Designing a nanobody against a bacterial DUF3024 domain-containing protein

The target is a bacterial DUF3024 domain-containing protein: MALSEFEIKKCEKEIEDFMKLRRPPAHIRNKLDLGYRIDGQSVEIFEIRPQWRDPSKNMETPVAKATFVKTQGCWKVFWQRADLKWHGYEPAPKVKSFKDFLKIVAEDKHACFFG

The starting nanobody, numbered sequentially along its chain, is: EVQLVESGGGLVQPGGSLRLSCAASGRTLSTFVMAWYRQAPGKGRELVAGITRSGRTLYADSVKGRFTISRDNAKNTLYLQMNSLRPEDTAVYYCAASTGALRFRAAFLEGAMNYWGQGTLVTVSS

Folding the sequences together gives this model.
Amino acid sequence: MALSEFEIKKCEKEIEDFMKLRRPPAHIRNKLDLGYRIDGQSVEIFEIRPQWRDPSKNMETPVAKATFVKTQGCWKVFWQRADLKWHGYEPAPKVKSFKDFLKIVAEDKHACFFG
Amino acid sequence: EVQLVESGGGLVQPGGSLRLSCAASGRTLSTFVMAWYRQAPGKGRELVAGITRSGRTLYADSVKGRFTISRDNAKNTLYLQMNSLRPEDTAVYYCAASTGALRFRAAFLEGAMNYWGQGTLVTVSS
């Protein structure tokens, strides 16, 4: 079940505010940047770097994902481990709001998202 | 909108100790990566120590085992405890902070730092 148009707009506002603070300084973004996408019920945050073999193309490395569960009115929180699979974020596997997810990612208390 | 002010520098004999402080204002530091850099006369600025949001630390090889970085989020303050000081530790020491959501080592790149203090001079001389 995909996010509604209203839910998408709300998430976009919140994550754009997050990006204003959390993207690296502009002068290094050609080497290292941070991005997001909204896909179905999920919002994914990822790191952006040039591909080694073809620097005109970028590579995206997953950092964090939040998936909305409409029947529960909550967001499931995921991170990507070394096996390149999404895993539930054990310290807080569900949060009530998308803003709470963004706070958890920014704080990175357990070094899961950024090491 | 974030201001960083260092203190605690001074003149000390070789083998002595100093504790640097960096007071932050404007925002709480809990989601910032923090670091100490130093610049010796005639040299470039180099990373001395860094501390992540989660408390993971990184040290330059030249100071490992002698310096300890720490943070007190309740006081919005970063510290550098410097023990067994050597003449080659003589430098202006700078506090720096990054708001960027970057992986561990990339977060301590000088270009990734958003805010810098004015510096505090440490002189180690007999």

All structures and binding outcomes here are computed predictions, not measurements.

What does p.Arg105Pro do at a CDR3 position with no lasting target contact? The design ranks higher than the start and becomes the reference, the best design so far, on which further substitutions are made. Pro105 has no lasting contact either, but binder Arg103 now rests against target Phe114, and binder Phe104 against target Gly115. Proline restricts the backbone, so it may hold its neighbours in place.

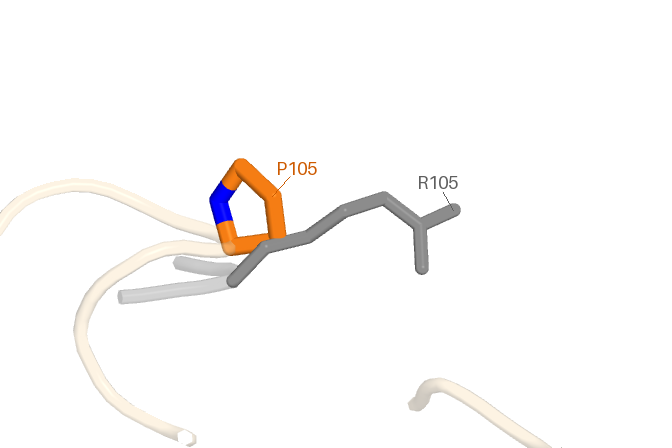
The site of p.Arg105Pro, with the old side chain gray and the new one orange; target residues, blue in close-ups, are too distant to appear. The close-ups each come from a single predicted structure, whose polar contacts are dashed; a bond that most other predictions lack is treated as absent in the text.

How do p.Thr31Ser, p.Ala101Gly, p.Ala112Val and p.Asn114Glu fare together? Binder Thr31 and Ala101 hydrogen-bond to target Arg22, and Ala101 also sits against target Leu34 and Phe114, while binder Ala112 and Asn114 graze target Pro25. The design ranks far lower, and no reliable binding arrangement emerges. Glycine may remove useful packing and loosen CDR3, though any of the substitutions could be responsible.

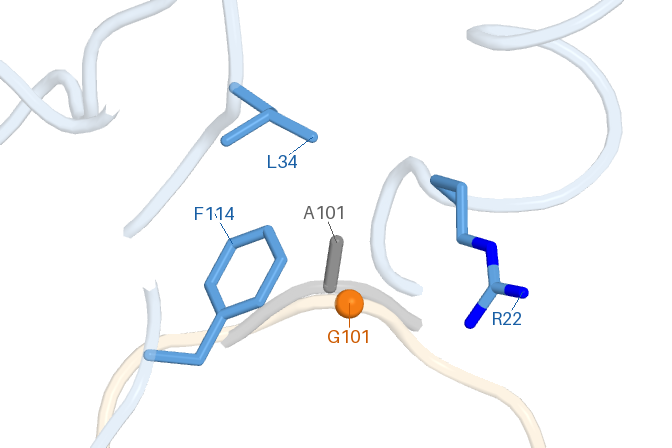
The p.Ala101Gly substitution beside target Arg22, Leu34 and Phe114.

Binder Leu102 lies against target Pro24 and Leu32, so what follows from p.Leu102Tyr? It is predicted to impair binding. Tyrosine keeps those contacts and hydrogen-bonds to the target backbone at Arg22 and Arg23, but binder Gly111 loses its backbone hydrogen bond to target His27. The larger ring may shift the loop, costing more than it gains locally.

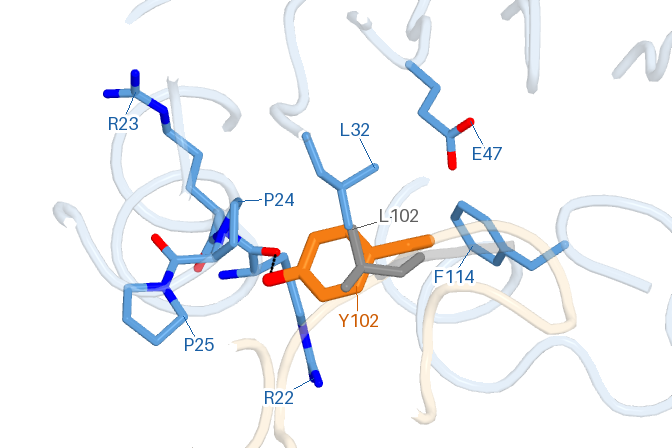
The p.Leu102Tyr substitution among target Arg22, Arg23, Pro24 and Leu32.

What about p.Ser54Asp, p.Arg56Tyr and p.Ala101Leu? In CDR2, Ser54 touches target Lys109 and Ala111 and Arg56 brushes target Gly115, while binder Ala101 meets target Arg22, Leu34 and Phe114. This combination ranks far below the reference and cannot be placed on the target with confidence. It changes both charge in CDR2 and bulk in CDR3, and the effects cannot be separated.

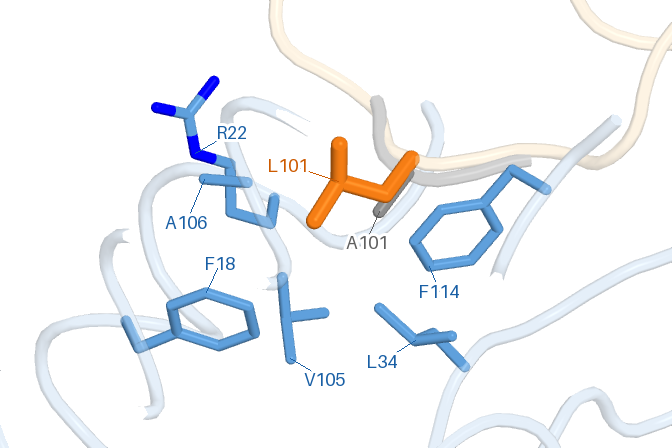
The p.Ala101Leu substitution with target Phe18, Arg22, Leu34 and Phe114.

Where do p.Arg53Leu, p.Leu102Tyr and p.Arg103Ser lead? Binder Arg53 hydrogen-bonds to the backbone of target Ala106, Leu102 contacts target Pro24 and Leu32, and Arg103 reaches target Glu47, Pro62 and Phe114. Binding is predicted to be greatly impaired, with no dependable model of the complex. Losing the arginines' hydrogen bonds may compound the cost already seen for tyrosine alone.

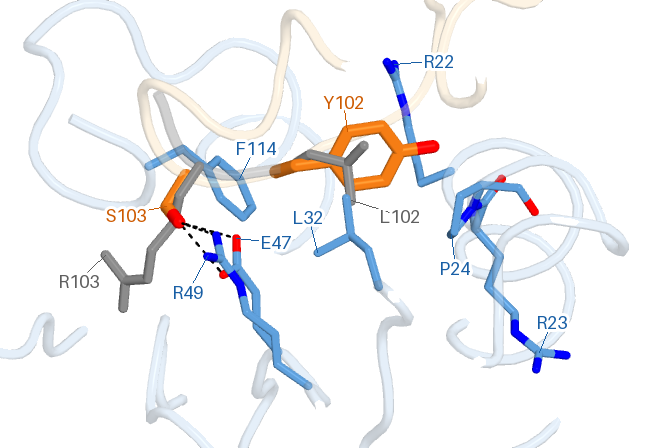
The p.Leu102Tyr and p.Arg103Ser substitutions near target Pro24, Leu32, Glu47 and Phe114.

What happens with p.Thr31Arg, p.Phe32His, p.Phe104Leu and p.Ala106Val? Binder Thr31 hydrogen-bonds to target Arg22, which Phe32 skims. Binder Phe104 pairs its backbone with target Phe114, and binder Ala106 grazes target Leu32 and Arg49. The design ranks much lower, and its position on the target is uncertain. Repulsion between the new arginine and target Arg22 is one possible contributor.

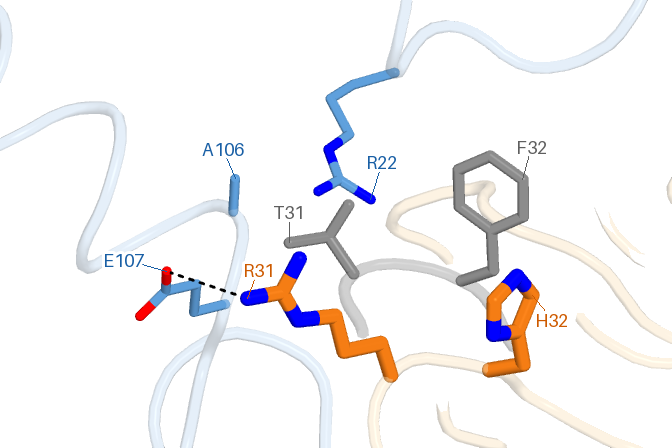
The p.Thr31Arg and p.Phe32His substitutions beside target Arg22, Ala106 and Glu107.

How does CDR3 respond to p.Thr99Ser, p.Gly100Thr, p.Ala101Asp and p.Phe104Leu? The first three positions run along target Leu21 to Arg23, and binder Phe104 meets target Phe114 and Gly115. The ranking falls far below the reference, without a credible bound arrangement. Aspartate would put a charge beside the hydrophobic target Leu34 and Phe114, a plausible cost that is not tested alone.

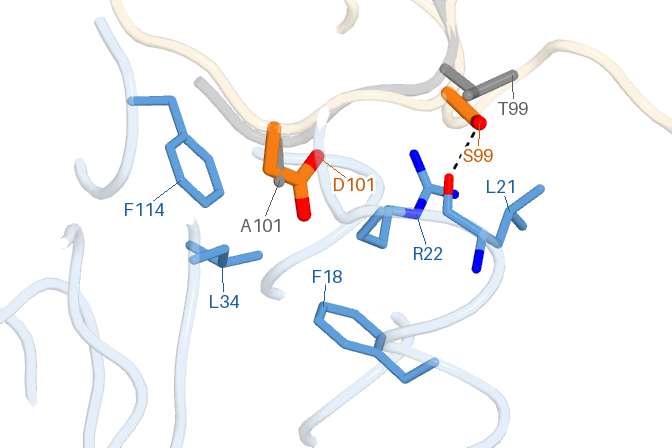
The p.Ala101Asp and p.Thr99Ser substitutions with target Leu21, Arg22, Leu34 and Phe114.

Binder Ala106 only just reaches target Leu32 and Arg49, so what does p.Ala106Tyr change? The design ranks about the same, and the reference stays. Tyrosine settles against target Leu32, but binder Ser54 loses touch with target Lys109 and Ala111. Gains and losses across the interface may roughly cancel.

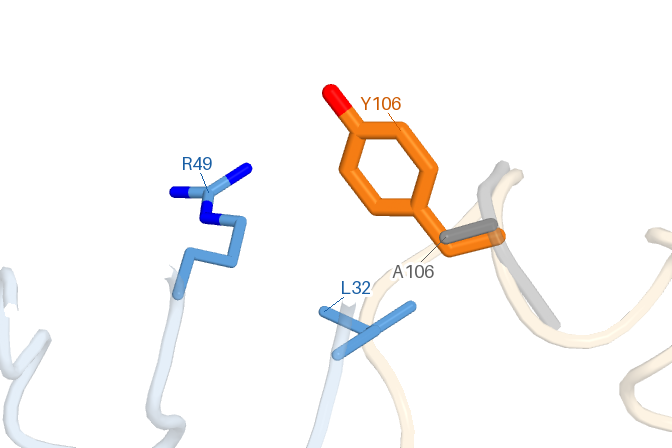
The p.Ala106Tyr substitution next to target Leu32 and Arg49.

What comes of p.Arg27Pro, p.Ser54Asn, p.Thr99Leu and p.Arg103Tyr? Binder Arg27 brushes target Leu21, whose backbone hydrogen-bonds to binder Thr99. Binder Ser54 contacts target Lys109 and Ala111, and Arg103 lies along target Glu47 and Phe114. The set is predicted to impair binding severely, leaving no trustworthy complex. Leucine lacks threonine's hydrogen-bonding hydroxyl, which could account for part of the drop.

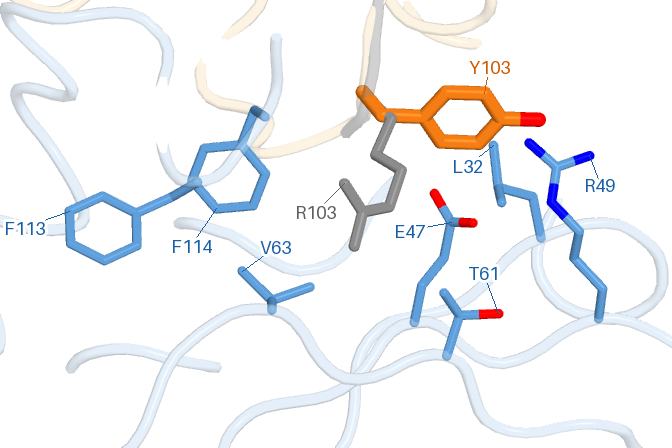
The p.Arg103Tyr substitution, overlaid on the earlier design's pose, near target Glu47, Arg49 and Phe114.

What does p.Arg53Ile do alone? Binder Arg53 sits near the like charge of target Arg22, hydrogen-bonds to the backbone of target Ala106 and leans on target Glu107. The design ranks far lower. Isoleucine still touches target Glu107 but cannot make the hydrogen bond, and binder Thr31 and Ser54 lose contact with target Ala106 and Lys109, respectively. In this setting, arginine's anchoring seems to outweigh any repulsion.

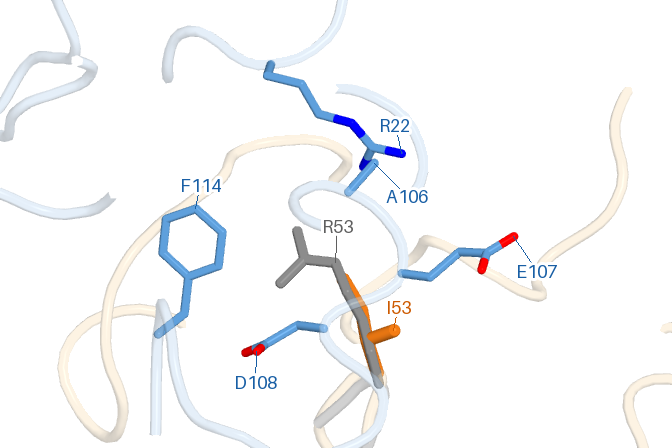
The p.Arg53Ile substitution beside target Arg22, Ala106 and Glu107.

How do p.Thr31Ser, p.Leu102Phe, p.Leu109Glu and p.Ala112Val compare with the reference? Binder Thr31 contacts target Arg22, Ala106 and Glu107, and Leu102 meets target Pro24 and Leu32. Binder Leu109 has no lasting contact, and Ala112 skims target Pro25 and Ile28. Together they rank much lower. Phe102 adds contact with target Arg23 and Asp33, and Val112 rests on target Ile28, but Ser31 keeps only its backbone bond to target Arg22. The bond from binder Gly111 to target His27 disappears, as it does with Tyr102, suggesting that a ring here displaces the loop.

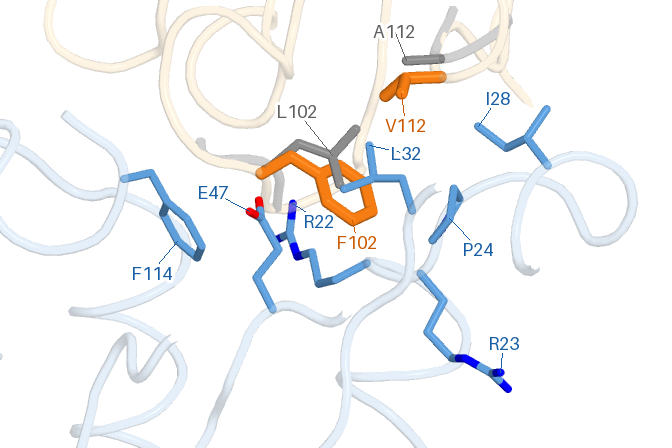
The p.Leu102Phe and p.Ala112Val substitutions among target Arg23, Pro24, Ile28 and Leu32.

What is the effect of p.Ser54Asn, p.Arg56Glu and p.Asn114Phe? Binder Ser54 rests against target Lys109 and Ala111, while Arg56 and Asn114 lightly touch target Gly115 and Pro25, respectively. The prediction is strongly impaired binding, with no reliable placement. These modest contacts do not explain so large a loss.

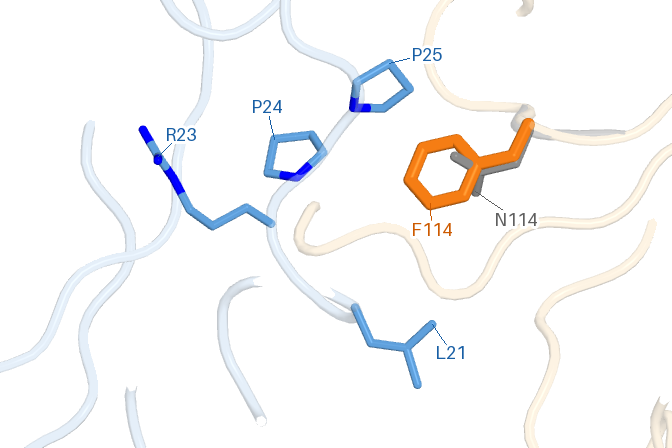
The p.Asn114Phe substitution, overlaid on the earlier design's pose, near target Leu21, Arg23, Pro24 and Pro25.

What happens when p.Thr31Ile, p.Ala101Leu, p.Arg103Ser and p.Ala106Tyr are combined? Binder Thr31 and Ala101 hydrogen-bond to target Arg22, Arg103 contacts target Glu47, Pro62 and Phe114, and binder Ala106 grazes target Leu32 and Arg49. The design ranks higher, and all four enter the reference.

Leu101 keeps the backbone bond to target Arg22 and nestles among target Phe18, Ala106 and Phe114, hydrophobic surroundings that suit leucine. Ser103 hydrogen-bonds to target Glu47, while Tyr106 covers target Leu32 and hydrogen-bonds to target Arg49. Ile31 retains only the backbone bond to target Arg22, and binder Arg53 lets go of target Ala106 and Glu107. A better CDR3 fit probably outweighs these losses, though no single substitution can take the credit. Leu101 and Ser103 each appear in earlier, much lower-ranking designs, so a group's outcome is no verdict on each member.

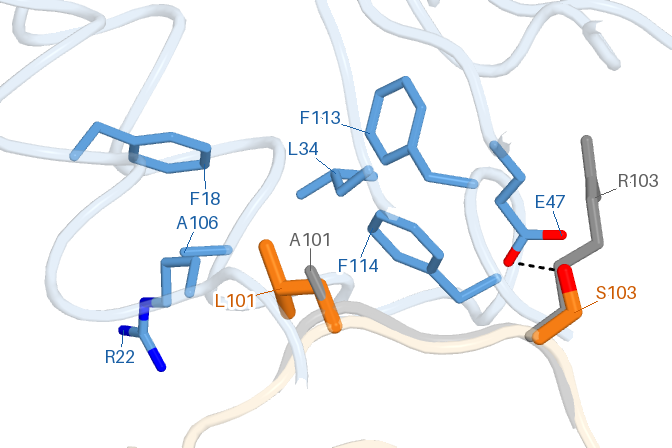
The p.Ala101Leu and p.Arg103Ser substitutions with target Phe18, Arg22, Glu47 and Phe114.

How does this reference take p.Val33Ser, p.Arg53Ile and p.Asn114Gln? Binder Val33 has no lasting contact, Arg53 now merely sits near the positive target Arg22, and Asn114 brushes target Pro25. The trio is predicted to improve binding and is carried forward. Ile53 rests against target Glu107 and the longer Gln114 against target Pro25, while Ser33 remains without a stable partner. With arginine's hydrogen bond already gone, isoleucine may now relieve repulsion at little cost, although its companions could also explain the gain.

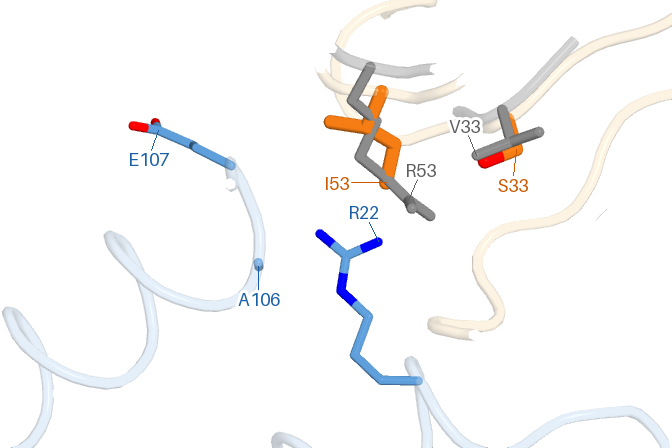
The p.Arg53Ile and p.Val33Ser substitutions with target Arg22, Ala106 and Glu107.

Binder Gly100 skims target Leu21, Arg22 and Arg23, so what does p.Gly100Ala do? This design ranks higher and becomes the reference. The added methyl group meets the ring of target Pro24. That small nonpolar contact, perhaps helped by a less flexible backbone, is the likely reason.

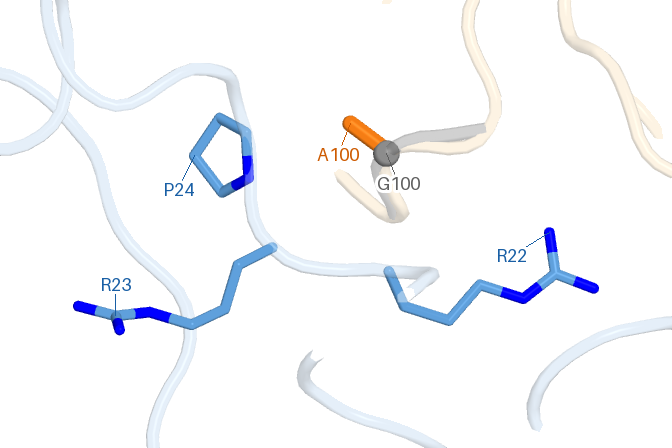
The p.Gly100Ala substitution beside target Arg22, Arg23 and Pro24.

What if p.Ser103Arg restores the original residue where binder Ser103 hydrogen-bonds to target Glu47? Predicted binding is essentially unchanged, and the reference keeps serine. Arginine forms a salt bridge with target Glu47, hydrogen-bonds to the target backbone at Pro62 and Phe113, and lies against target Phe114. The cost of immobilising and desolvating a long, charged side chain may offset these contacts.

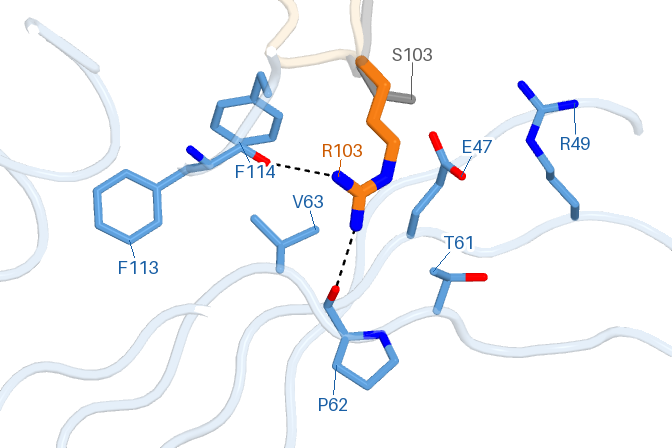
The p.Ser103Arg substitution among target Glu47, Pro62, Phe113 and Phe114.

The best design overall ranks far higher than the start and has a confidently predicted interface. It carries p.Thr31Ile, p.Val33Ser, p.Arg53Ile, p.Gly100Ala, p.Ala101Leu, p.Arg103Ser, p.Arg105Pro, p.Ala106Tyr and p.Asn114Gln.

Its sequence is: EVQLVESGGGLVQPGGSLRLSCAASGRTLSIFSMAWYRQAPGKGRELVAGITISGRTLYADSVKGRFTISRDNAKNTLYLQMNSLRPEDTAVYYCAASTALLSFPYAFLEGAMQYWGQGTLVTVSS

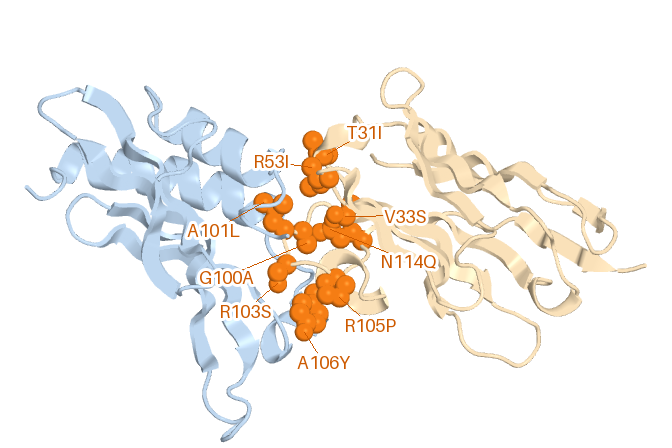
The whole final complex, with the target pale blue, the binder pale orange and side chains that differ from the start as orange spheres.

Against this target, the predictions favor an interface carried by CDR3, with backbone hydrogen bonds from binder positions 99 and 101 to target Arg22, from 104 to target Phe114 and from 111 to target His27. Single substitutions support proline at binder position 105, alanine at 100 and leucine over tyrosine at 102, the latter two positions meeting target Pro24. Either serine or arginine at 103 supplies a polar partner for target Glu47. Combined substitutions support leucine at 101 against target Phe18 and Phe114, tyrosine at 106 beside target Leu32 and Arg49, and glutamine at 114 against target Pro25.

The predictions disfavor aromatic rings at binder position 102, and replacing binder Arg53 while it still hydrogen-bonds to the target; isoleucine fits there in a design that has already lost that bond. More tentatively, since the evidence comes only from combinations, they favor keeping binder Thr99, Phe104, Ser54 and Arg56, and avoiding glycine or aspartate at 101 and arginine at 31.